The target is a ribosomal protein L7Ae/L30e/S12e/Gadd45 domain-containing protein from Verrucomicrobiota.

Target sequence: MTEDPINKSPNKPDQSPVERLFPFALRARAVVVGESLLARLKKKLHFILITEDISEHRIEEICRQYSHLPILQCYSVESIESHFGFKNTKVLGFKKGSLAVSIHKELKKTAKRLNLERSQNNGKSAEI

Starting antibody Fv, with heavy (HC) and light (LC) chains each numbered sequentially: VH: EVTLKESGPALVKPTQTLTLTCTFSGFEDDSDDEDVGWIRQPPGKALEWLANISFENQKDYNPSLKNRLTISKDTSKNQVVLTMTNMDPVDTATYYCARWERDGFDVWGQGTMVTVSS VL: DIQMTQSPSSLSASVGDRVTITCLASEDIINTLAWYQQKPGKAPKLLIYAADNLQSGVPSRFSGSGSGTDYTLTISSLQPEDFATYYCQQRAGSEVTFGGGTKVEIK

A model of the two together, with the target as the first chain:
Amino acid sequence: MTEDPINKSPNKPDQSPVERLFPFALRARAVVVGESLLARLKKKLHFILITEDISEHRIEEICRQYSHLPILQCYSVESIESHFGFKNTKVLGFKKGSLAVSIHKELKKTAKRLNLERSQNNGKSAEI
Amino acid sequence: EVTLKESGPALVKPTQTLTLTCTFSGFEDDSDDEDVGWIRQPPGKALEWLANISFENQKDYNPSLKNRLTISKDTSKNQVVLTMTNMDPVDTATYYCARWERDGFDVWGQGTMVTVSS
Amino acid sequence: DIQMTQSPSSLSASVGDRVTITCLASEDIINTLAWYQQKPGKAPKLLIYAADNLQSGVPSRFSGSGSGTDYTLTISSLQPEDFATYYCQQRAGSEVTFGGGTKVEIK
């Protein structure tokens, strides 16, 4: 029933820096799943994470629905289950707070950034 | 302007149950979007956290007191209610409600003094 | 169960002094630290959230720093209105813990 988050604790060797934060985010209830709950908590979210195996149609819907939030694509459904214990989950929200800021900062280094209006077509080094 | 106000009895006898209400003002019917906590302070002593309730109705309690505490929301009345059972003179304190935002309590009520004595 | 050790418990200082107050956590709290000011008979007022972010309306002489288990509140030039009690507070998990407080008094 419940996954043992201690197996994913910061003390395990070979965890990436961001993955060490995931157990803390679970304990703090900073991770939100479920379409209806995510929509109701929209103003309380810092960023959205979607999995790599989500459909292109679904990506477009999420980017429109959450156009004012950062949206990152990373991990498989299987990886999400391994890290968080959520089954069949392709969309997660992270609630505002220092944990979400830290996780977002680390994931931005490797994750694909998705935005309907994200266009850096000026050809220069963009400052974010 | 968002404000919070605590209400409840000023005097409670030992063993009785304390019920405190936190009422929100300045919200446009968005009180159910707020995370709220209760904190107490005995005279001359440090702040002690009691409980939090989130927008999604998740409840967290001080583990040393959790068997005595119940927190709930009544969004139809813009209220958060704290119940504390089996009151004792050591529970004499000022009780505050406060809004939780971004790792801190950013808006506090004025506090209500509760004295527990015979 | 995260313990917060705040030091000193009290200090005396003069207007214009630089004041530092320290909070030590029993484990890494991942910058989930806030600082509050409380004057007698008043509710606490948030000064700093997330370790080093200044709350709106708080004078720039207040600053927060630190990471991991060690956190510091600094008042760069103490003003008469800064004589108060200061508290740190963490929420790295589901529980909130306050430090024991630091009373800053006029010398």

All structures and outcomes described here are model predictions, and none has been measured experimentally.

Design 1 introduces HC p.Asp35Thr/HC p.Phe55Leu/LC p.Asn31Gly. In the starting complex, HC Phe55 rests against target Arg40 and Leu41, while HC Asp35 and LC Asn31 only graze target Lys95 and Ser98, respectively. The variant scores far below the start, which remains the working design. No reliable binding arrangement emerges, and the loss cannot be assigned to any one mutation.

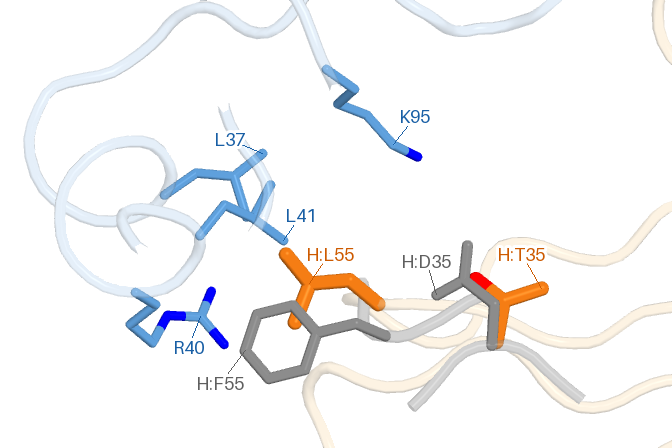
HC p.Phe55Leu/HC p.Asp35Thr overlaid on the starting pose near target Leu37, Arg40, Leu41 and Lys95, with old side chains gray, new ones orange and target residues blue. In every panel, a dashed line is a polar contact in that particular model; the text goes by what most predictions agree on, which may be fewer bonds.

Design 2 tests HC p.Phe55Val alone, replacing the ring that lies against target Arg40 and Leu41. It comes out ahead in the prediction and becomes the working design. The valine keeps the Leu41 contact and its backbone hydrogen-bonds to Arg40, although HC Asp103 loses its packing against target Ser98. A smaller hydrophobic side chain may let the loop backbone approach the arginine.

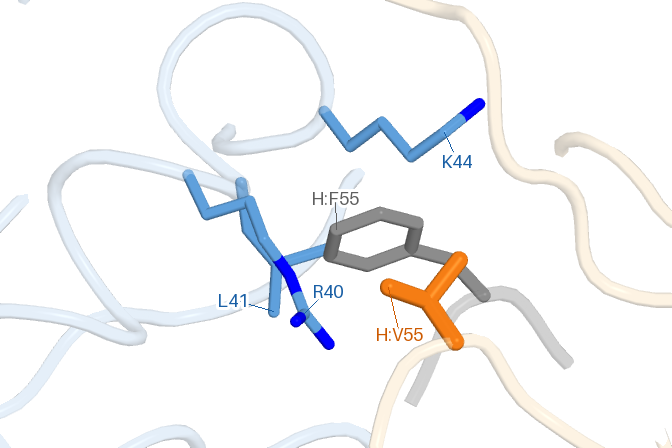
HC p.Phe55Val beside target Arg40, Leu41 and Lys44.

Design 3 carries HC p.Asp30Trp/HC p.Asp103Ser/LC p.Ile30Thr. HC Asp30 has no consistent partner, but HC Asp103 hydrogen-bonds to the backbone and side chain of target Ser98. LC Ile30 covers target Leu21, Phe24 and Leu99, and its backbone also bonds to Ser98. Together the mutations are predicted to weaken binding greatly, and the binder cannot be placed with certainty. Disrupting both the Ser98 bonds and the adjacent hydrophobic contact is a plausible cause.

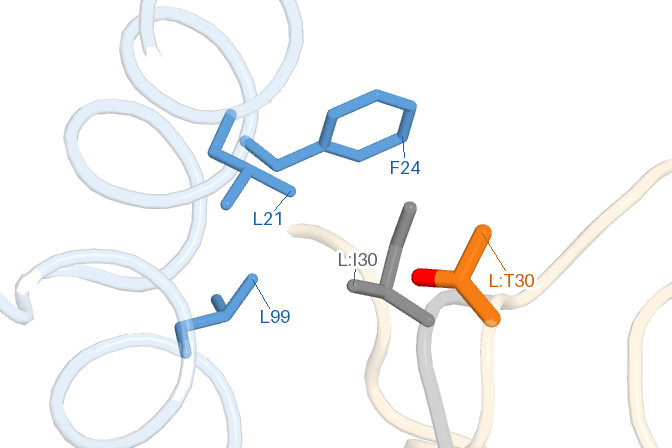
LC p.Ile30Thr overlaid on the earlier pose, with target Leu21, Phe24 and Leu99.

Design 4, HC p.Asp103Ser/LC p.Ile30Trp, changes the same partners of target Ser98 and the hydrophobic patch. It falls far behind the working design in the prediction, with no dependable complex. Tryptophan may be too bulky for the patch, or serine may be unable to reproduce the aspartate's hydrogen bonds.

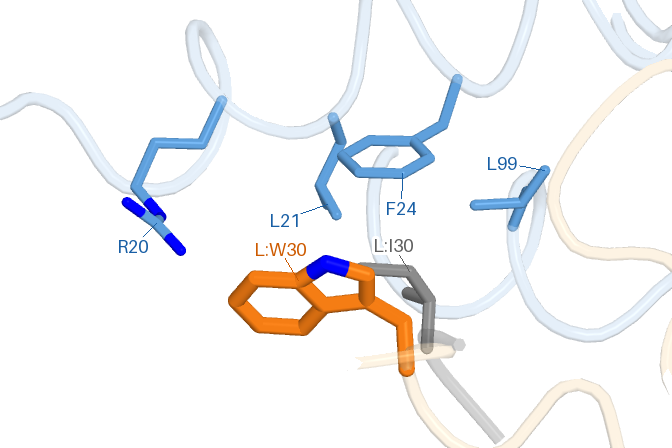
LC p.Ile30Trp overlaid on the earlier pose, with target Arg20, Leu21, Phe24 and Leu99.

Design 5 combines HC p.Ser54Trp/HC p.Val55Leu/HC p.Arg102Gly. The serine makes no lasting contact, the valine engages target Arg40 and Leu41, and the arginine lies against target Lys96. This variant scores about level with the working design and is not retained. HC Trp54 meets target Arg29, HC Leu55 meets target Leu41 and Lys95, and HC Gly102 only brushes target Lys96 and Gly97. HC Asp33 and Asp103 gain packing, but HC Glu56 loses its salt bridge to target Lys95, so gains and losses may cancel.

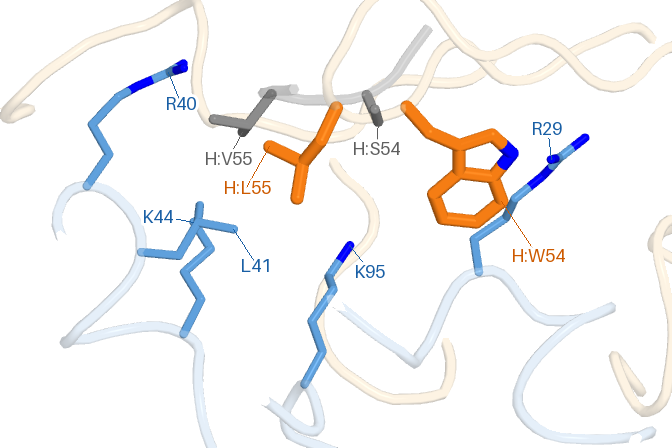
HC p.Val55Leu/HC p.Ser54Trp among target Arg29, Arg40, Leu41, Lys44 and Lys95.

In design 6, HC p.Val55Leu/HC p.Asp103Met replaces the valine beside target Arg40 and Leu41 and the aspartate bonded to target Ser98. Predicted binding is much weaker, and no well-defined pose results. Because leucine is tolerated in design 5, suspicion falls on methionine, which lacks the carboxylate's hydrogen-bonding oxygens, although that mutation is not tested alone.

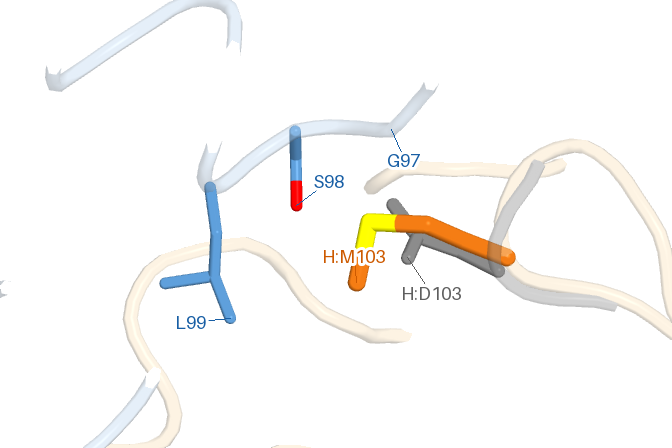
HC p.Asp103Met overlaid on the earlier pose, with target Gly97, Ser98 and Leu99.

Design 7 is HC p.Val55Ala/LC p.Ile30Asp/LC p.Ala50Asn. The valine contacts target Arg40 and Leu41, the isoleucine covers the patch around target Phe24, and the alanine skims target Ser98. The design scores far below the working design and yields no trustworthy contacts. Burying a carboxylate against hydrophobic side chains is probably costly, and alanine at HC 55 may be too short to reach target Leu41.

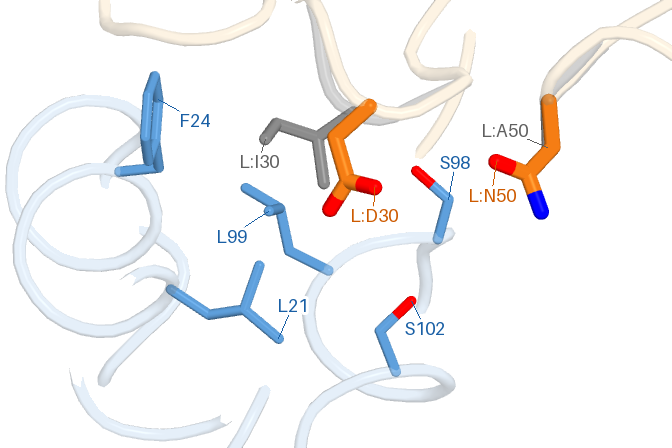
LC p.Ile30Asp/LC p.Ala50Asn overlaid on the earlier pose, with target Leu21, Phe24, Ser98, Leu99 and Ser102.

Design 8 applies HC p.Glu34Leu/HC p.Asp60Lys/LC p.Ile30Thr. HC Glu34 and Asp60 form salt bridges with target Lys44 and Arg29, respectively, while LC Ile30 occupies the hydrophobic patch. The prediction puts this variant far behind, with its placement unresolved. Removing one acid and reversing the other's charge likely suits this basic surface poorly, though the polar threonine may also contribute.

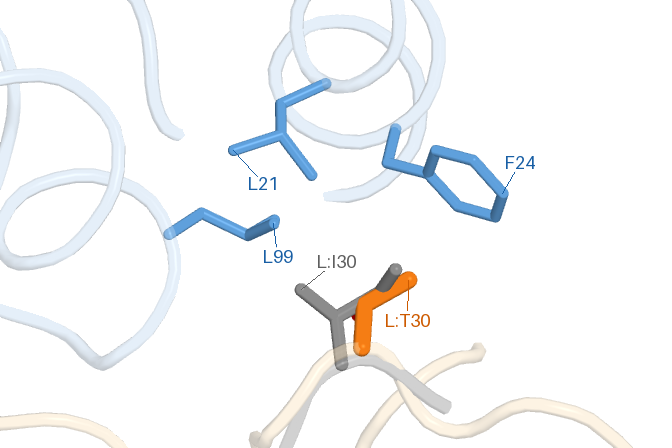
LC p.Ile30Thr with target Leu21, Phe24 and Leu99.

Design 9 makes LC p.Arg91Gly/LC p.Gly93Gln. The arginine has only marginal contact with target Ala28 and Arg29, as does the glycine with target Arg27 and Ala28. The pair is predicted to strengthen binding and is carried forward. LC Gln93 lies along target Arg27 and hydrogen-bonds to it, whereas LC Gly91 has no regular partner. HC Asp103 also gains contact with target Gly97, and the LC Asn31 backbone bonds to target Ser98. The benefit could come from the glutamine, from removing a positive charge near target Arg29, or from both.

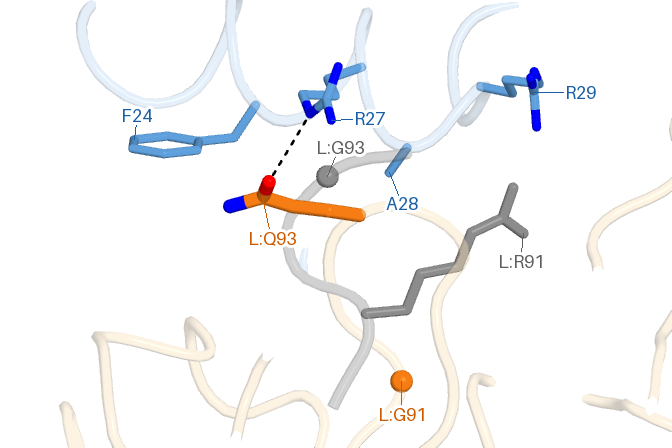
LC p.Gly93Gln/LC p.Arg91Gly beside target Phe24, Arg27, Ala28 and Arg29.

Design 10, HC p.Val55Ala/LC p.Ile30Asp, alters the valine at target Arg40 and Leu41 and the isoleucine now touching target Phe24 and Leu99. It scores far below the new working design and gives no credible complex. This pair is therefore damaging without the LC 50 mutation of design 7, probably through lost hydrophobic contact at one or both sites.

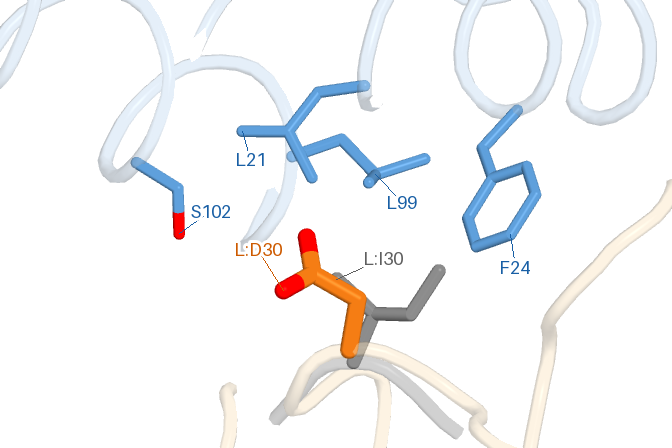
LC p.Ile30Asp with target Leu21, Phe24, Leu99 and Ser102.

Design 11 contains only LC p.Ala92Leu, at a residue without persistent target contact. Predicted binding is essentially unchanged, and design 9 stays in place. The leucine just reaches target Phe24 and Leu99, apparently too lightly to matter.

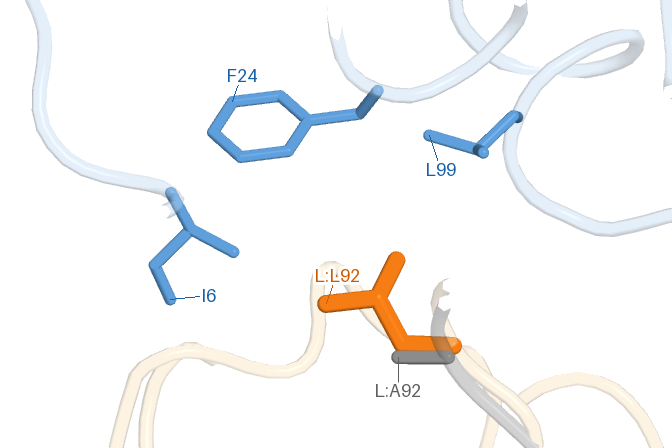
LC p.Ala92Leu, with the old binder overlaid on the new pose, near target Ile6, Phe24 and Leu99.

Design 12 tests LC p.Gly91Lys, where the glycine likewise lacks a partner. It comes out roughly even and is not adopted. The lysine hydrogen-bonds to the backbone of target Ala28, the LC Ile30 backbone bonds to target Ser98, and LC Thr32 meets target Leu99. These added contacts do not explain the flat result.

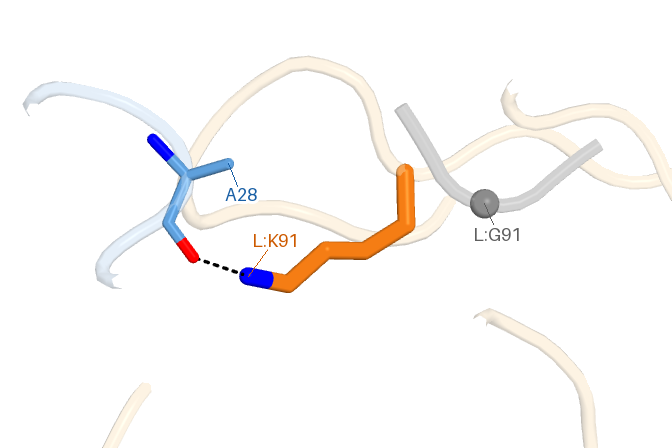
LC p.Gly91Lys beside target Ala28.

Design 13 joins HC p.Glu56Gly/LC p.Gly91Lys/LC p.Ala92Leu. HC Glu56 sits against target Leu37 and Lys95, forming a salt bridge with the latter, while neither LC residue engages the target consistently. The combination scores far above the working design and replaces it. The pose shifts: LC Lys91 bonds to the backbone of target Ala28, LC Leu92 settles against target Phe24, and HC Gly56 has no stable contact. HC Asp33 now meets target Arg40 and Leu41, and HC Ser54 meets target Arg29, while HC Val55 loses its backbone bond to target Arg40. Since each LC mutation is neutral alone, glycine may permit a repositioning that makes them useful. However, neither the glycine nor the LC pair is tested separately.

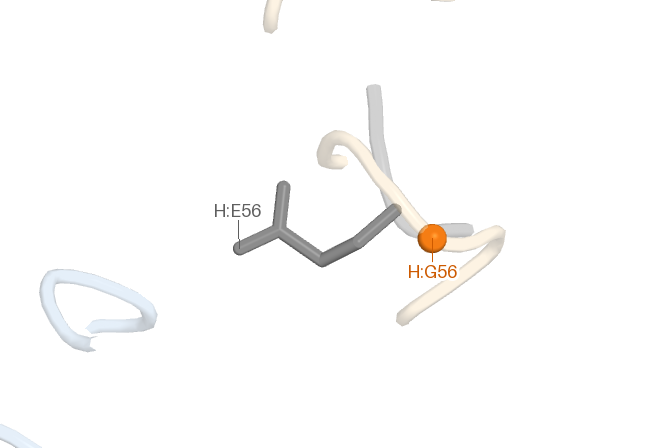
HC p.Glu56Gly, with the old binder overlaid on the new pose and no target residue close enough to draw.

Design 14 introduces HC p.Asp30Glu/LC p.Ala50Asn/LC p.Asn53Arg. Of the original residues, only LC Ala50 makes even light contact, with target Ser98. The variant scores about the same as the working design and is set aside. LC Asn50 rests on target Gly97, while the other two positions stay unengaged. That gain may be offset by lost packing from HC Asp33 and Ser54, and by HC Arg102 nearing the similarly charged target Lys96.

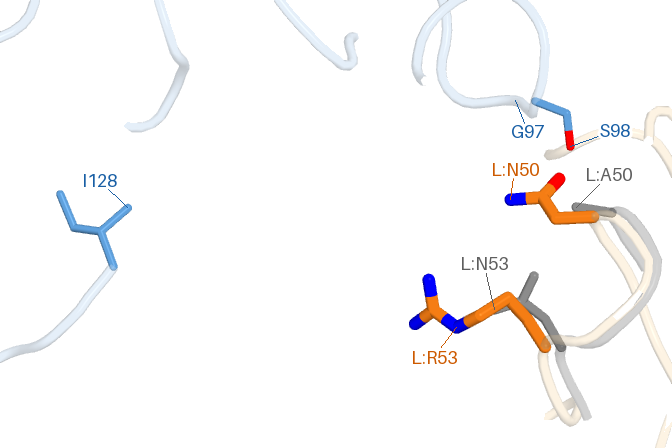
LC p.Ala50Asn/LC p.Asn53Arg with target Gly97, Ser98 and Ile128.

Design 13 is the best of the series and is predicted to bind far more strongly than the start, from which it differs by HC p.Phe55Val/HC p.Glu56Gly/LC p.Arg91Lys/LC p.Ala92Leu/LC p.Gly93Gln.

Final sequence: VH: EVTLKESGPALVKPTQTLTLTCTFSGFEDDSDDEDVGWIRQPPGKALEWLANISVGNQKDYNPSLKNRLTISKDTSKNQVVLTMTNMDPVDTATYYCARWERDGFDVWGQGTMVTVSS VL: DIQMTQSPSSLSASVGDRVTITCLASEDIINTLAWYQQKPGKAPKLLIYAADNLQSGVPSRFSGSGSGTDYTLTISSLQPEDFATYYCQQKLQSEVTFGGGTKVEIK

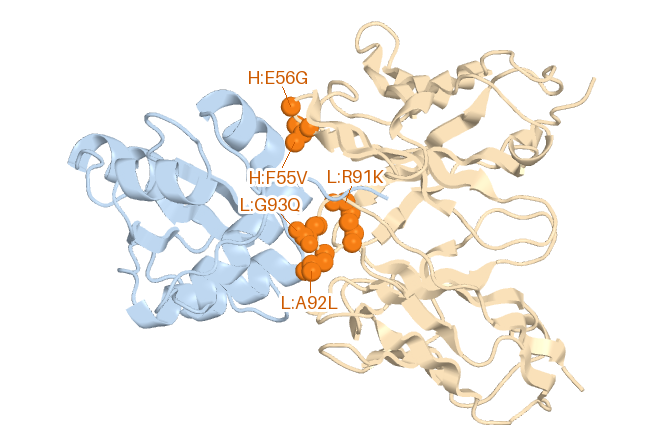
The whole final complex, with the target pale blue, the binder pale orange and side chains that differ from the start as orange spheres.

The predictions favor an acidic HC surface facing the target's basic residues. HC Asp33 pairs with target Arg40, HC Glu34 and Glu101 with target Lys44, HC Asp35 with target Lys95, and HC Asp60 with target Arg29. They also favor a hydrogen-bonding aspartate at HC 103 for target Ser98, and compact valine over phenylalanine at HC 55, beside target Leu37 and Leu41.

On the LC, the preferred arrangement places aliphatic Ile30 against target Phe24 and Leu99, and polar Gln93 along target Arg27. LC Lys91, which reaches the backbone of target Ala28, and LC Leu92, which adds to the hydrophobic contact, are favored as a set with HC Gly56, even at the cost of a salt bridge.

The changes to avoid are polar, charged or very bulky residues at LC 30, loss of the HC 103 carboxylate, and removal of the acids at HC 34 and 60. Every design containing one of these scores far lower, although each is tested only alongside other mutations.